# A minibinder against a RidA family protein: review of the interface

A glutamate on one helix of the target, a RidA family protein from Pseudomonadota, stood out at this site as the point where arginines from the binder converged. The starting design, a minibinder of 90 residues, laid a sheet across that helix and reached the loops on either side. All structures and binding outcomes described here came from computation, and none was measured.

Target sequence: MSTTLRKIGGSARFSAIASHGGQVHLAGQVSQLKDGDIIAQSDDVFAKVDALLAEAGTDRGQIISVQVWLSDMGDYAGFNQAWDSWVSGIAPPTRVCVEARLAQPFYKVELLVIAAAPVEALAG

Starting binder sequence: SKSDSIYVRIKQPKNFLTIAVINRKTGKVFGYSAEKYKNLTLLGAERKGKKIYLTFKDKKGKIEIIELDFSKLDFSDEEIDIILEKLKKQ

This is the structural model for those sequences.
């Protein structure tokens, strides 16, 4: 079992990826598509999550849990439409979905993802 | 150099094609992920405006073209050119 804490990417303020003990933690992901509807922003966020998971040596099938914040719960059905497509073909992770005011007014969705990482990927 | 901070990766876990662009200094992330791409070989990449087109071939010789669209994102022309050159070296 690896006890090495790795932190990869991000900015001076926070890391994009942190891994330890067989788990991968992603920074919260939002979409920069300022004029995107909930489906467009969700698809963008999912693609960014997929990219960060791949960088960490894992994939969406290894996600343990996802926290979802929507700026407007009126977007719940649209978000689920995009979500259902994204998790089709895998056993979906645990999930919570709640309303919150996000850091920029145009953010419609934010995801916080924790995933498992295979030992070979973490040894890297 | 800005090129040293931009990381580009193509991965094909199971039935997915995933393309990741991460700027490790600014924290910018671009992702592309699509289902049903298996055993694809990258043949080339070309830029048209704020978009990059990737040409792939499957094991049967069938051609797939994938569009990476940066036009509504905060990526500079210099960053897109760096991304293009790194994709060409994949």

Each mutant was made from the best design up to that point, called the template. Every change was in the binder.

## Target E55 and the binder's third strand

R9T, in the first strand, left predicted affinity about the same. The arginine had formed a salt bridge with that glutamate, target E55, which the shorter, neutral threonine hardly reached. This charge pair therefore seemed to add little, as is common for salt bridges exposed to water. The starting design remained the template.

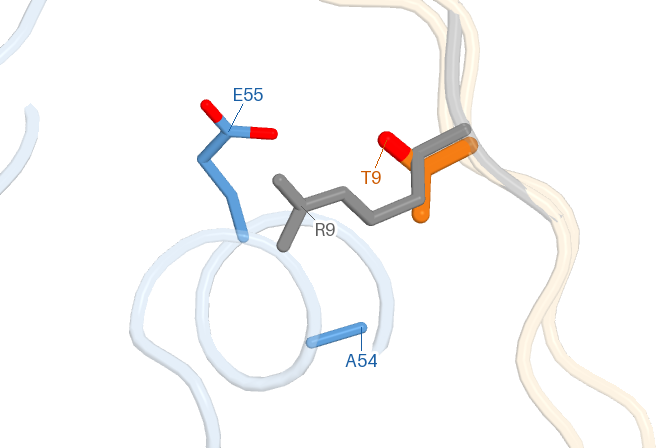
R9T beside target A54 and E55, with the old side chain in gray, the new one in orange and the target's residues in blue. Here and below, any dashes link polar atoms that lie close in one sampled model; some don't hold up in repeat predictions, and the text doesn't count them.

With K25T in a loop and Y32D in the third strand, predicted affinity decreased. Binder K25 had only brushed target G10 and S11, and binder Y32 had only brushed target A47, yet the mutant could not be placed reliably on the target. Aspartate is poorly suited to strands and may have weakened the sheet, but neither change was tried alone. Both were dropped.

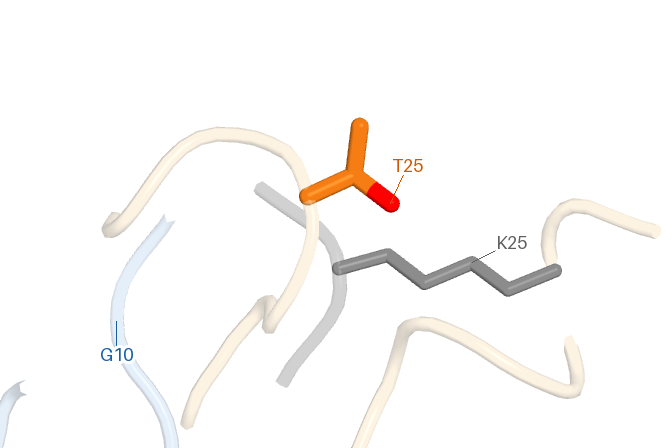
K25T shown with target G10.

G31S, also in the third strand, was computed to be unfavorable and was not kept. The glycine had made glancing contact with target A47, K48 and A51, and the serine mutant had no dependable binding pose. Having no side chain may have been what let this strand lie close to the helix.

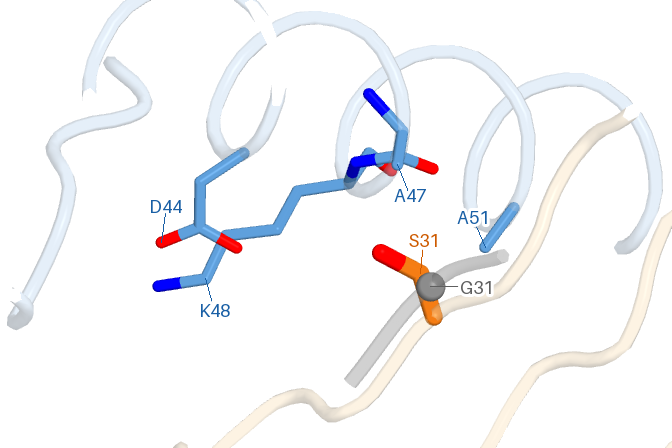
G31S shown with target D44, A47, K48 and A51.

Predicted affinity fell sharply with V29Y, on the same strand. Valine had rested against target K48 and L52, where a compact nonpolar group suited the leucine and the hydrocarbon stem of the lysine. With tyrosine, the position of the binder became uncertain, plausibly because the ring was too large for the space. The template kept V29.

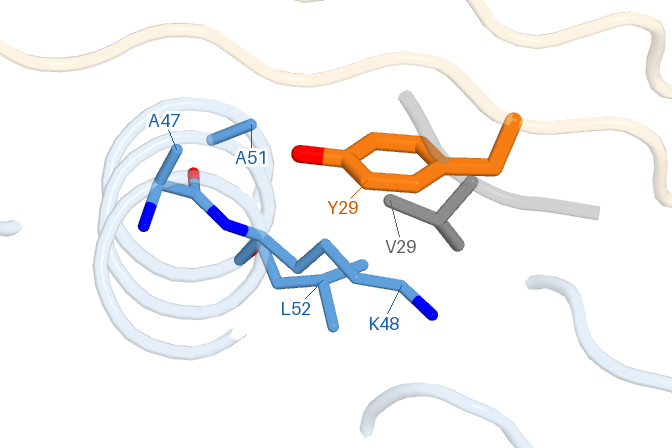
V29Y shown with target A47, K48, A51 and L52.

## The loop facing target L33

K72A, in a loop late in the binder's sequence, came out level in the prediction and was not adopted. Lysine and alanine alike only grazed target Q32 and L33. Elsewhere, binder Y7 gained a hydrogen bond to target E55, binder K11 gained one to the backbone of target A54, and binder S33 settled against target A47. Binder R9 and I22 lost their contacts with target E55, as did binder P13 with target D59. These shifts may have offset one another.

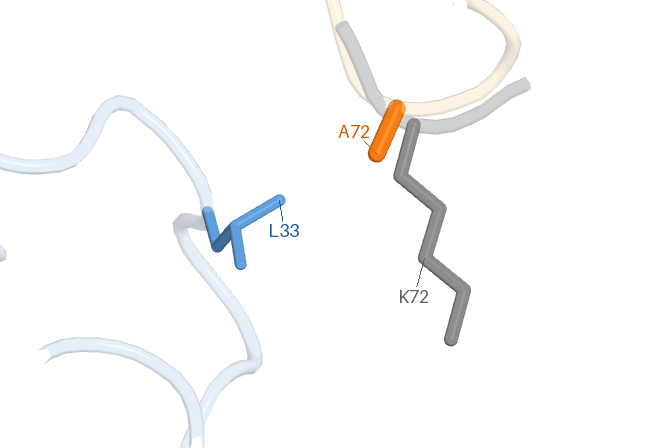
K72A shown with target L33.

At the next loop position, L73F increased predicted affinity. Leucine had packed against target L33, and phenylalanine kept that contact while also reaching target D44 on the helix. The broader ring probably covered more surface between the target's loop and helix while remaining a good nonpolar partner for L33. This mutant became the template.

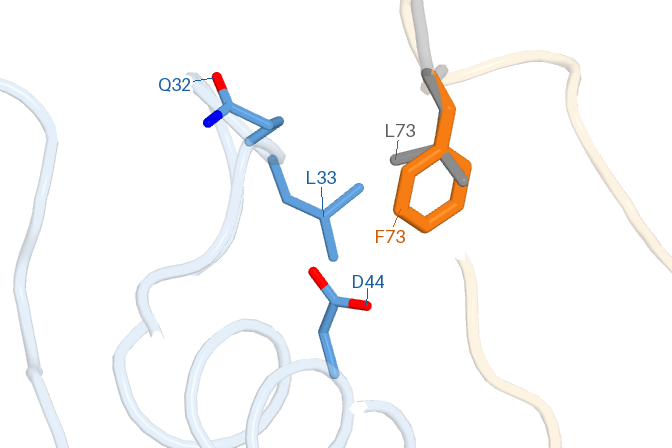
L73F shown with target Q32, L33 and D44.

## The sheet over target A51

T18H, in the second strand, came out far behind in the prediction. In the template, threonine lay against target D50 and A54, whereas the histidine mutant gave no trustworthy arrangement of the complex. An imidazole ring may have been too bulky for a spot that had held a short, branched side chain. The change was discarded.

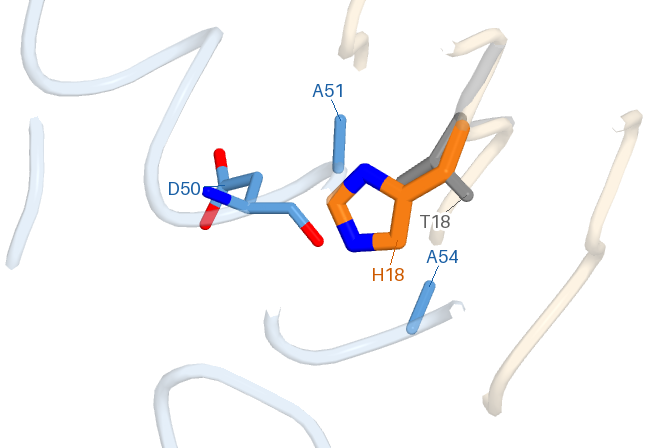
T18H, laid onto the template's pose, with target D50, A51 and A54.

The neighboring change, I19H, caused a large decrease in predicted affinity and was also set aside. Isoleucine had scarcely met target A51, so direct contact did not explain why the mutant lacked a reliable pose. Side chains alternate between the faces of a strand, and I19 probably pointed into the binder's own core, where a polar ring could have disturbed the fold.

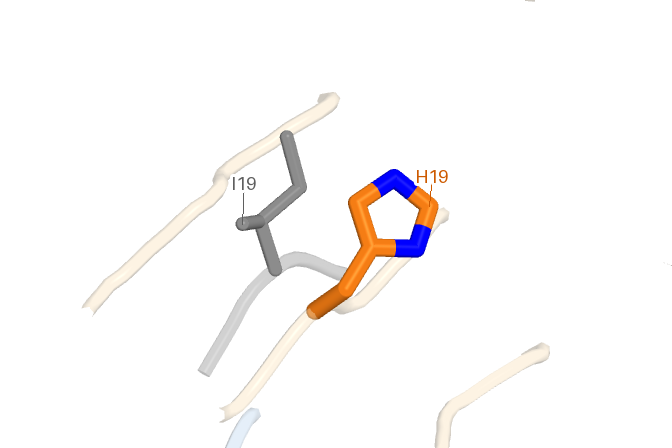
I19H in close-up, with no target residue near enough to be drawn.

A20T, one step further along, was computed to be strongly unfavorable. Binder A20 had sat directly against target A51, one alanine on another, and with threonine no clear docking emerged. So close a fit probably left little room for a branched side chain, and the hydroxyl may have lacked a partner. Alanine stayed in the template.

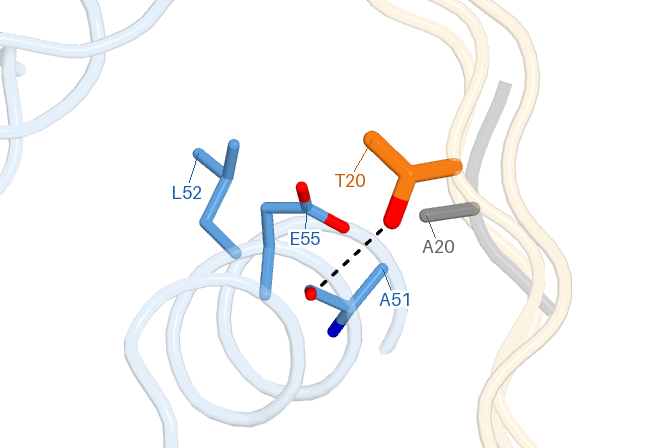
A20T shown with target A51, L52 and E55.

Back in the third strand, G31M made predicted affinity fall steeply, and it was not kept. Glycine's light contact with target A47, K48 and A51 again gave way to an uncertain pose. A small polar residue and a long nonpolar one had now both lost to glycine, which suggested a shortage of space more than a problem of polarity.

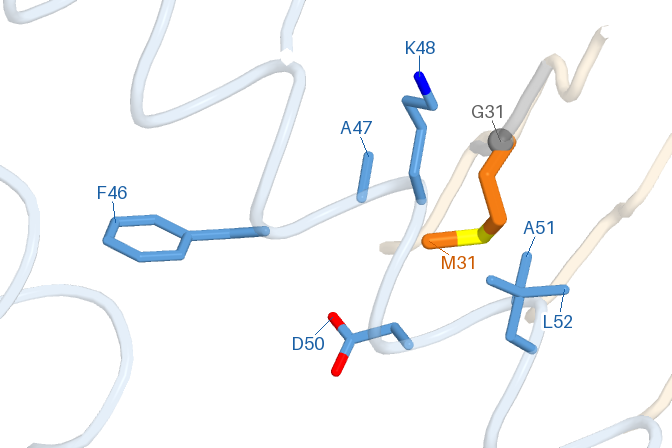
G31M, laid onto the template's pose, with target F46, A47, K48, D50, A51 and L52.

## The target from E55 to R60

R9S, in the first strand, was computed to be neutral. Serine made no lasting contact with the target, giving up arginine's packing and salt bridge with target E55. Binder K11 also came away from E55, and binder K14 from target D59. Meanwhile, binder R24 gained a salt bridge with E55, and binder G27 a backbone hydrogen bond with target G10. As with threonine, R9 appeared dispensable, perhaps because R24 could pair with the same glutamate. The template was unchanged.

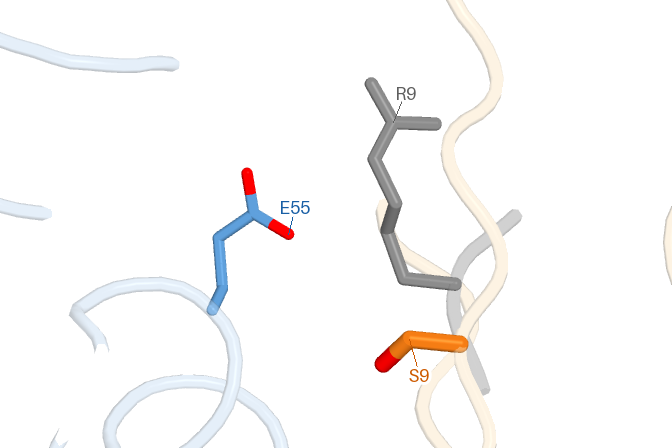
R9S shown with target E55.

When the loop change F16Y was combined with T18V in the second strand, predicted affinity rose. Tyrosine preserved the ring's contact with target R60 and added a hydrogen bond to that residue's backbone. Valine, close to threonine in shape but nonpolar, stayed against target D50, though no longer against A54. Binder I22 gained packing on target A51, and the links from binder R24 to target E55 and from binder G27 to target G10 appeared here too. Binder K11 and K14 lost their packing on target E55 and D59, respectively.

The new hydrogen bond and valine's preference for strands were both plausible reasons, and their contributions could not be separated. Both changes joined F73 in the template.

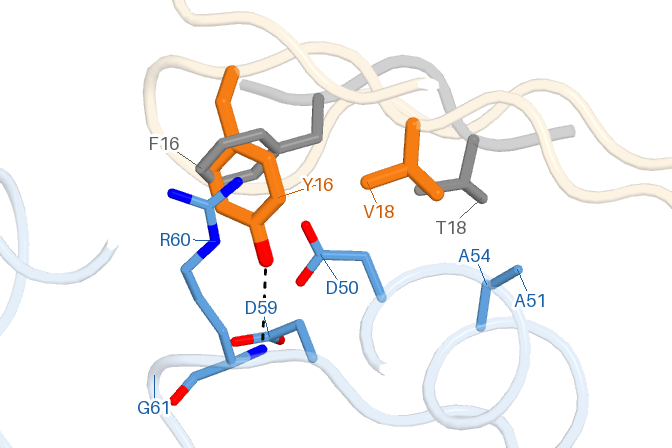
T18V and F16Y shown with target D50, A51, A54, D59, R60 and G61.

P13M, in the loop after the first strand, came out ahead in the prediction. Methionine lay against target D59 as proline had, and nearby binder K11 gained a hydrogen bond to the backbone of target T58. Removing proline's backbone constraint may have let this segment fit the target's loop more closely, although the longer side chain could also have helped. M13 was carried forward.

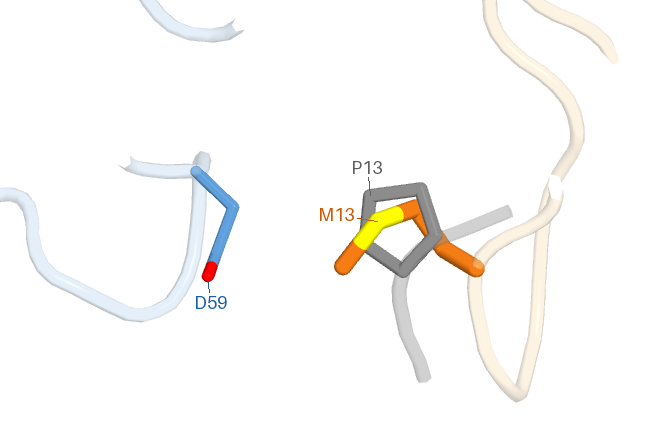
P13M shown with target D59.

## The flanks at target G10 and R60

Together, the loop changes Y16F and R24D decreased predicted affinity by a wide margin. Phenylalanine still leaned on target R60 but lost the hydrogen bond to its backbone. Binder R24 had packed against target E55, formed a salt bridge with it and shared a backbone hydrogen bond with target G10, whereas aspartate merely skimmed G9 and G10. Packing was also lost between binder Y7, I22 and K72 and target E55, A51 and L33, respectively.

New contacts from binder R9 to target E55, binder K11 to the backbone of target G57 and binder S33 to target D50 did not make up the difference. A negative charge near E55 was a likely liability, but its cost could not be separated from that of losing the tyrosine hydroxyl. Neither change was kept.

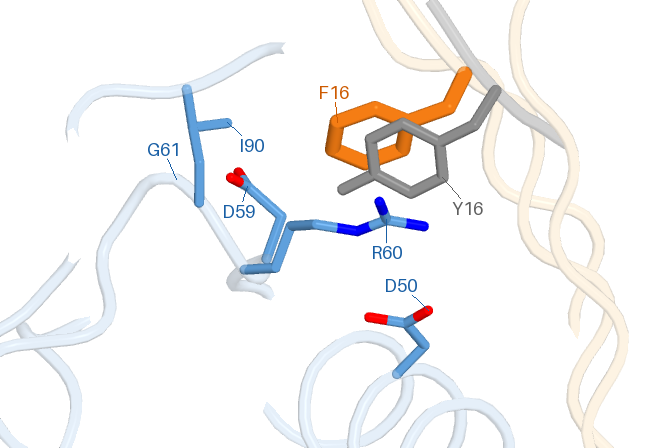
Y16F shown with target D50, D59, R60, G61 and I90.

Predicted affinity held steady with Y7F, in the first strand. Either ring packed against target E55, which suggested that the hydroxyl contributed little at this position. The template retained tyrosine.

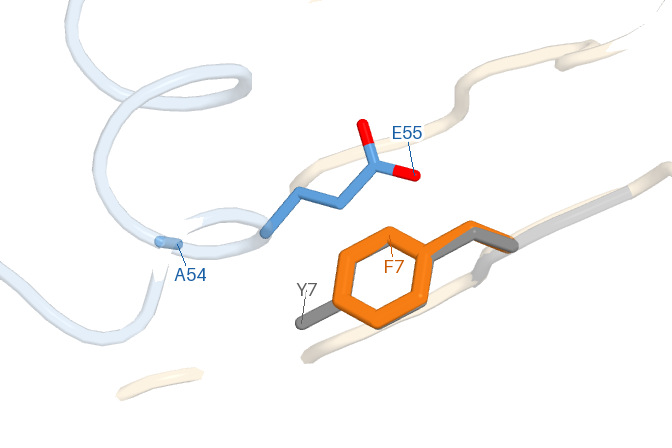
Y7F shown with target A54 and E55.

The mutant carrying A20V in the second strand and R24L in the following loop came out far behind in the prediction. Valine still met target A51, but leucine gave up arginine's interactions with target E55 and G10 and made only faint contact with G9, G10 and S11. Binder Y7 and R9 took up polar contacts with E55. On the other flank, binder K11 switched its hydrogen bond from the backbone of target T58 to that of A54, while binder M13 and Y16 lost their packing on target D59 and R60.

Extra bulk at position 20, loss of the arginine or both may have shifted the binder along the site. The template stayed as it was.

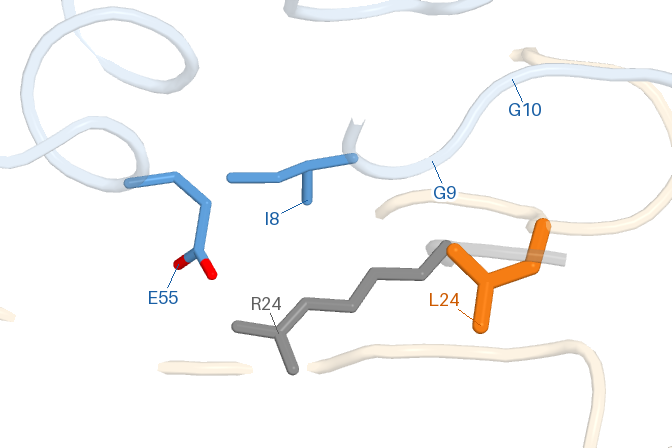
R24L shown with target I8, G9, G10 and E55.

K11L, in the first strand, was computed to be unfavorable and was dropped. Leucine maintained the packing on target A54 but could not replace lysine's hydrogen bond to the backbone of target T58. Lysine seemed to suit the end of this helix because it offered both a nonpolar stem and a tip able to donate a hydrogen bond.

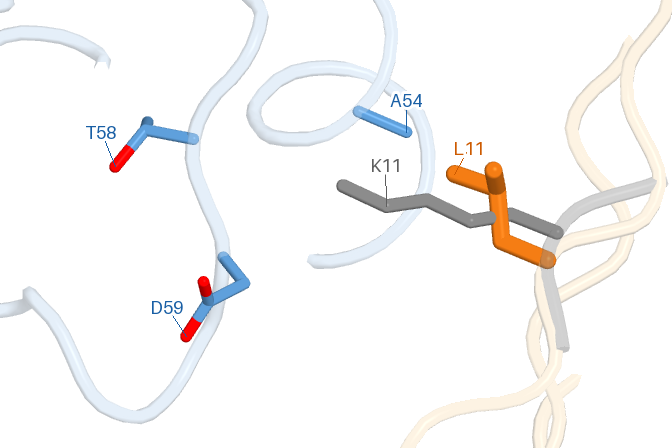
K11L shown with target A54, T58 and D59.

With F30V in the third strand and E35D in the loop beyond it, predicted affinity fell markedly. The local contacts offered no explanation: position 30 still only grazed target A51, and aspartate kept the salt bridge with target R60. The losses lay elsewhere, as binder K72 left target L33 and binder F73 left both L33 and D44. A smaller residue at position 30 may have altered the core supporting that loop, but neither change was isolated. Neither entered the template.

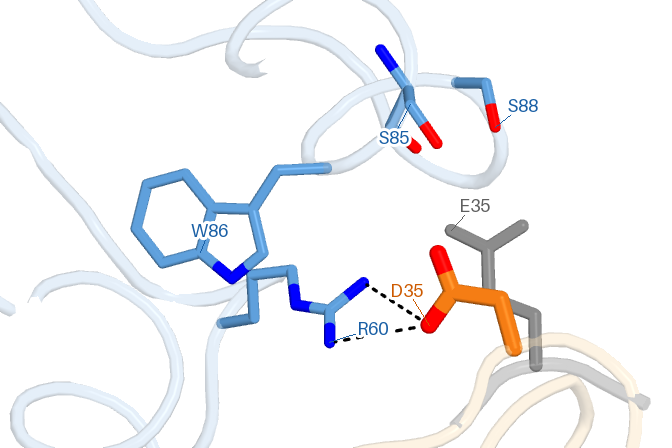
E35D shown with target R60, S85, W86 and S88.

## The interface as a whole

The best design overall carried P13M, F16Y, T18V and L73F. It came out far ahead of the starting design in the prediction, and its interface was modelled with confidence.

Final binder sequence: SKSDSIYVRIKQMKNYLVIAVINRKTGKVFGYSAEKYKNLTLLGAERKGKKIYLTFKDKKGKIEIIELDFSKFDFSDEEIDIILEKLKKQ

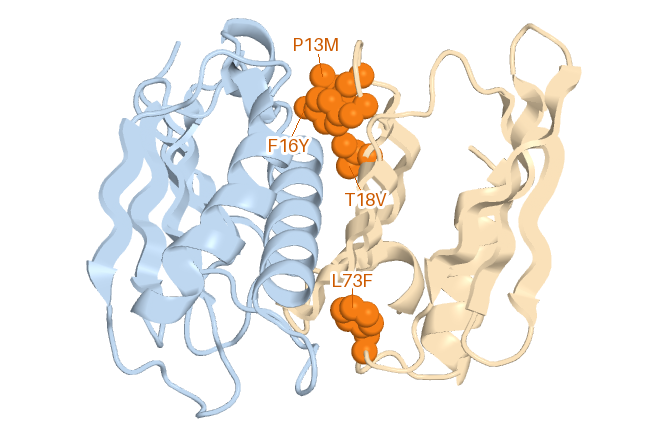
The whole final complex, with the target in pale blue, the binder in pale orange and the side chains that differ from the start as orange spheres.

At the center of the site, the predictions favored a low, largely nonpolar sheet face against the target helix from A47 to E55. Binder A20 and G31 fared best as very small residues opposite target A51, surrounded by aliphatic side chains at V18, I22 and V29. Added bulk at positions 18, 20, 29 or 31 always accompanied a fall in predicted affinity. Mutants that altered binder I19 or F30 also fell far behind, so these probable core residues appeared worth preserving despite their slight contact with the target.

At the edges, the predictions favored larger side chains and hydrogen bonds to the target's backbone. On one flank, binder F73 spanned target L33 and D44, binder R24 paired with target E55, and the backbones of binder R24 and G27 bonded to target G10. On the other, binder K11 reached the backbone of target T58, binder M13 covered target D59, binder S33 bonded to target D50, and binder Y16 and E35 engaged target R60. The evidence for Y16, V18, R24 and E35 came only from paired changes. Binder positions 7, 9 and 72 tolerated the substitutions tried.

Overall, the predictions favored a binder with small residues over target A51, aromatic rings at positions 16 and 73, and long basic side chains at 11 and 24, and they weighed against crowding the helix or disturbing the sheet's likely core.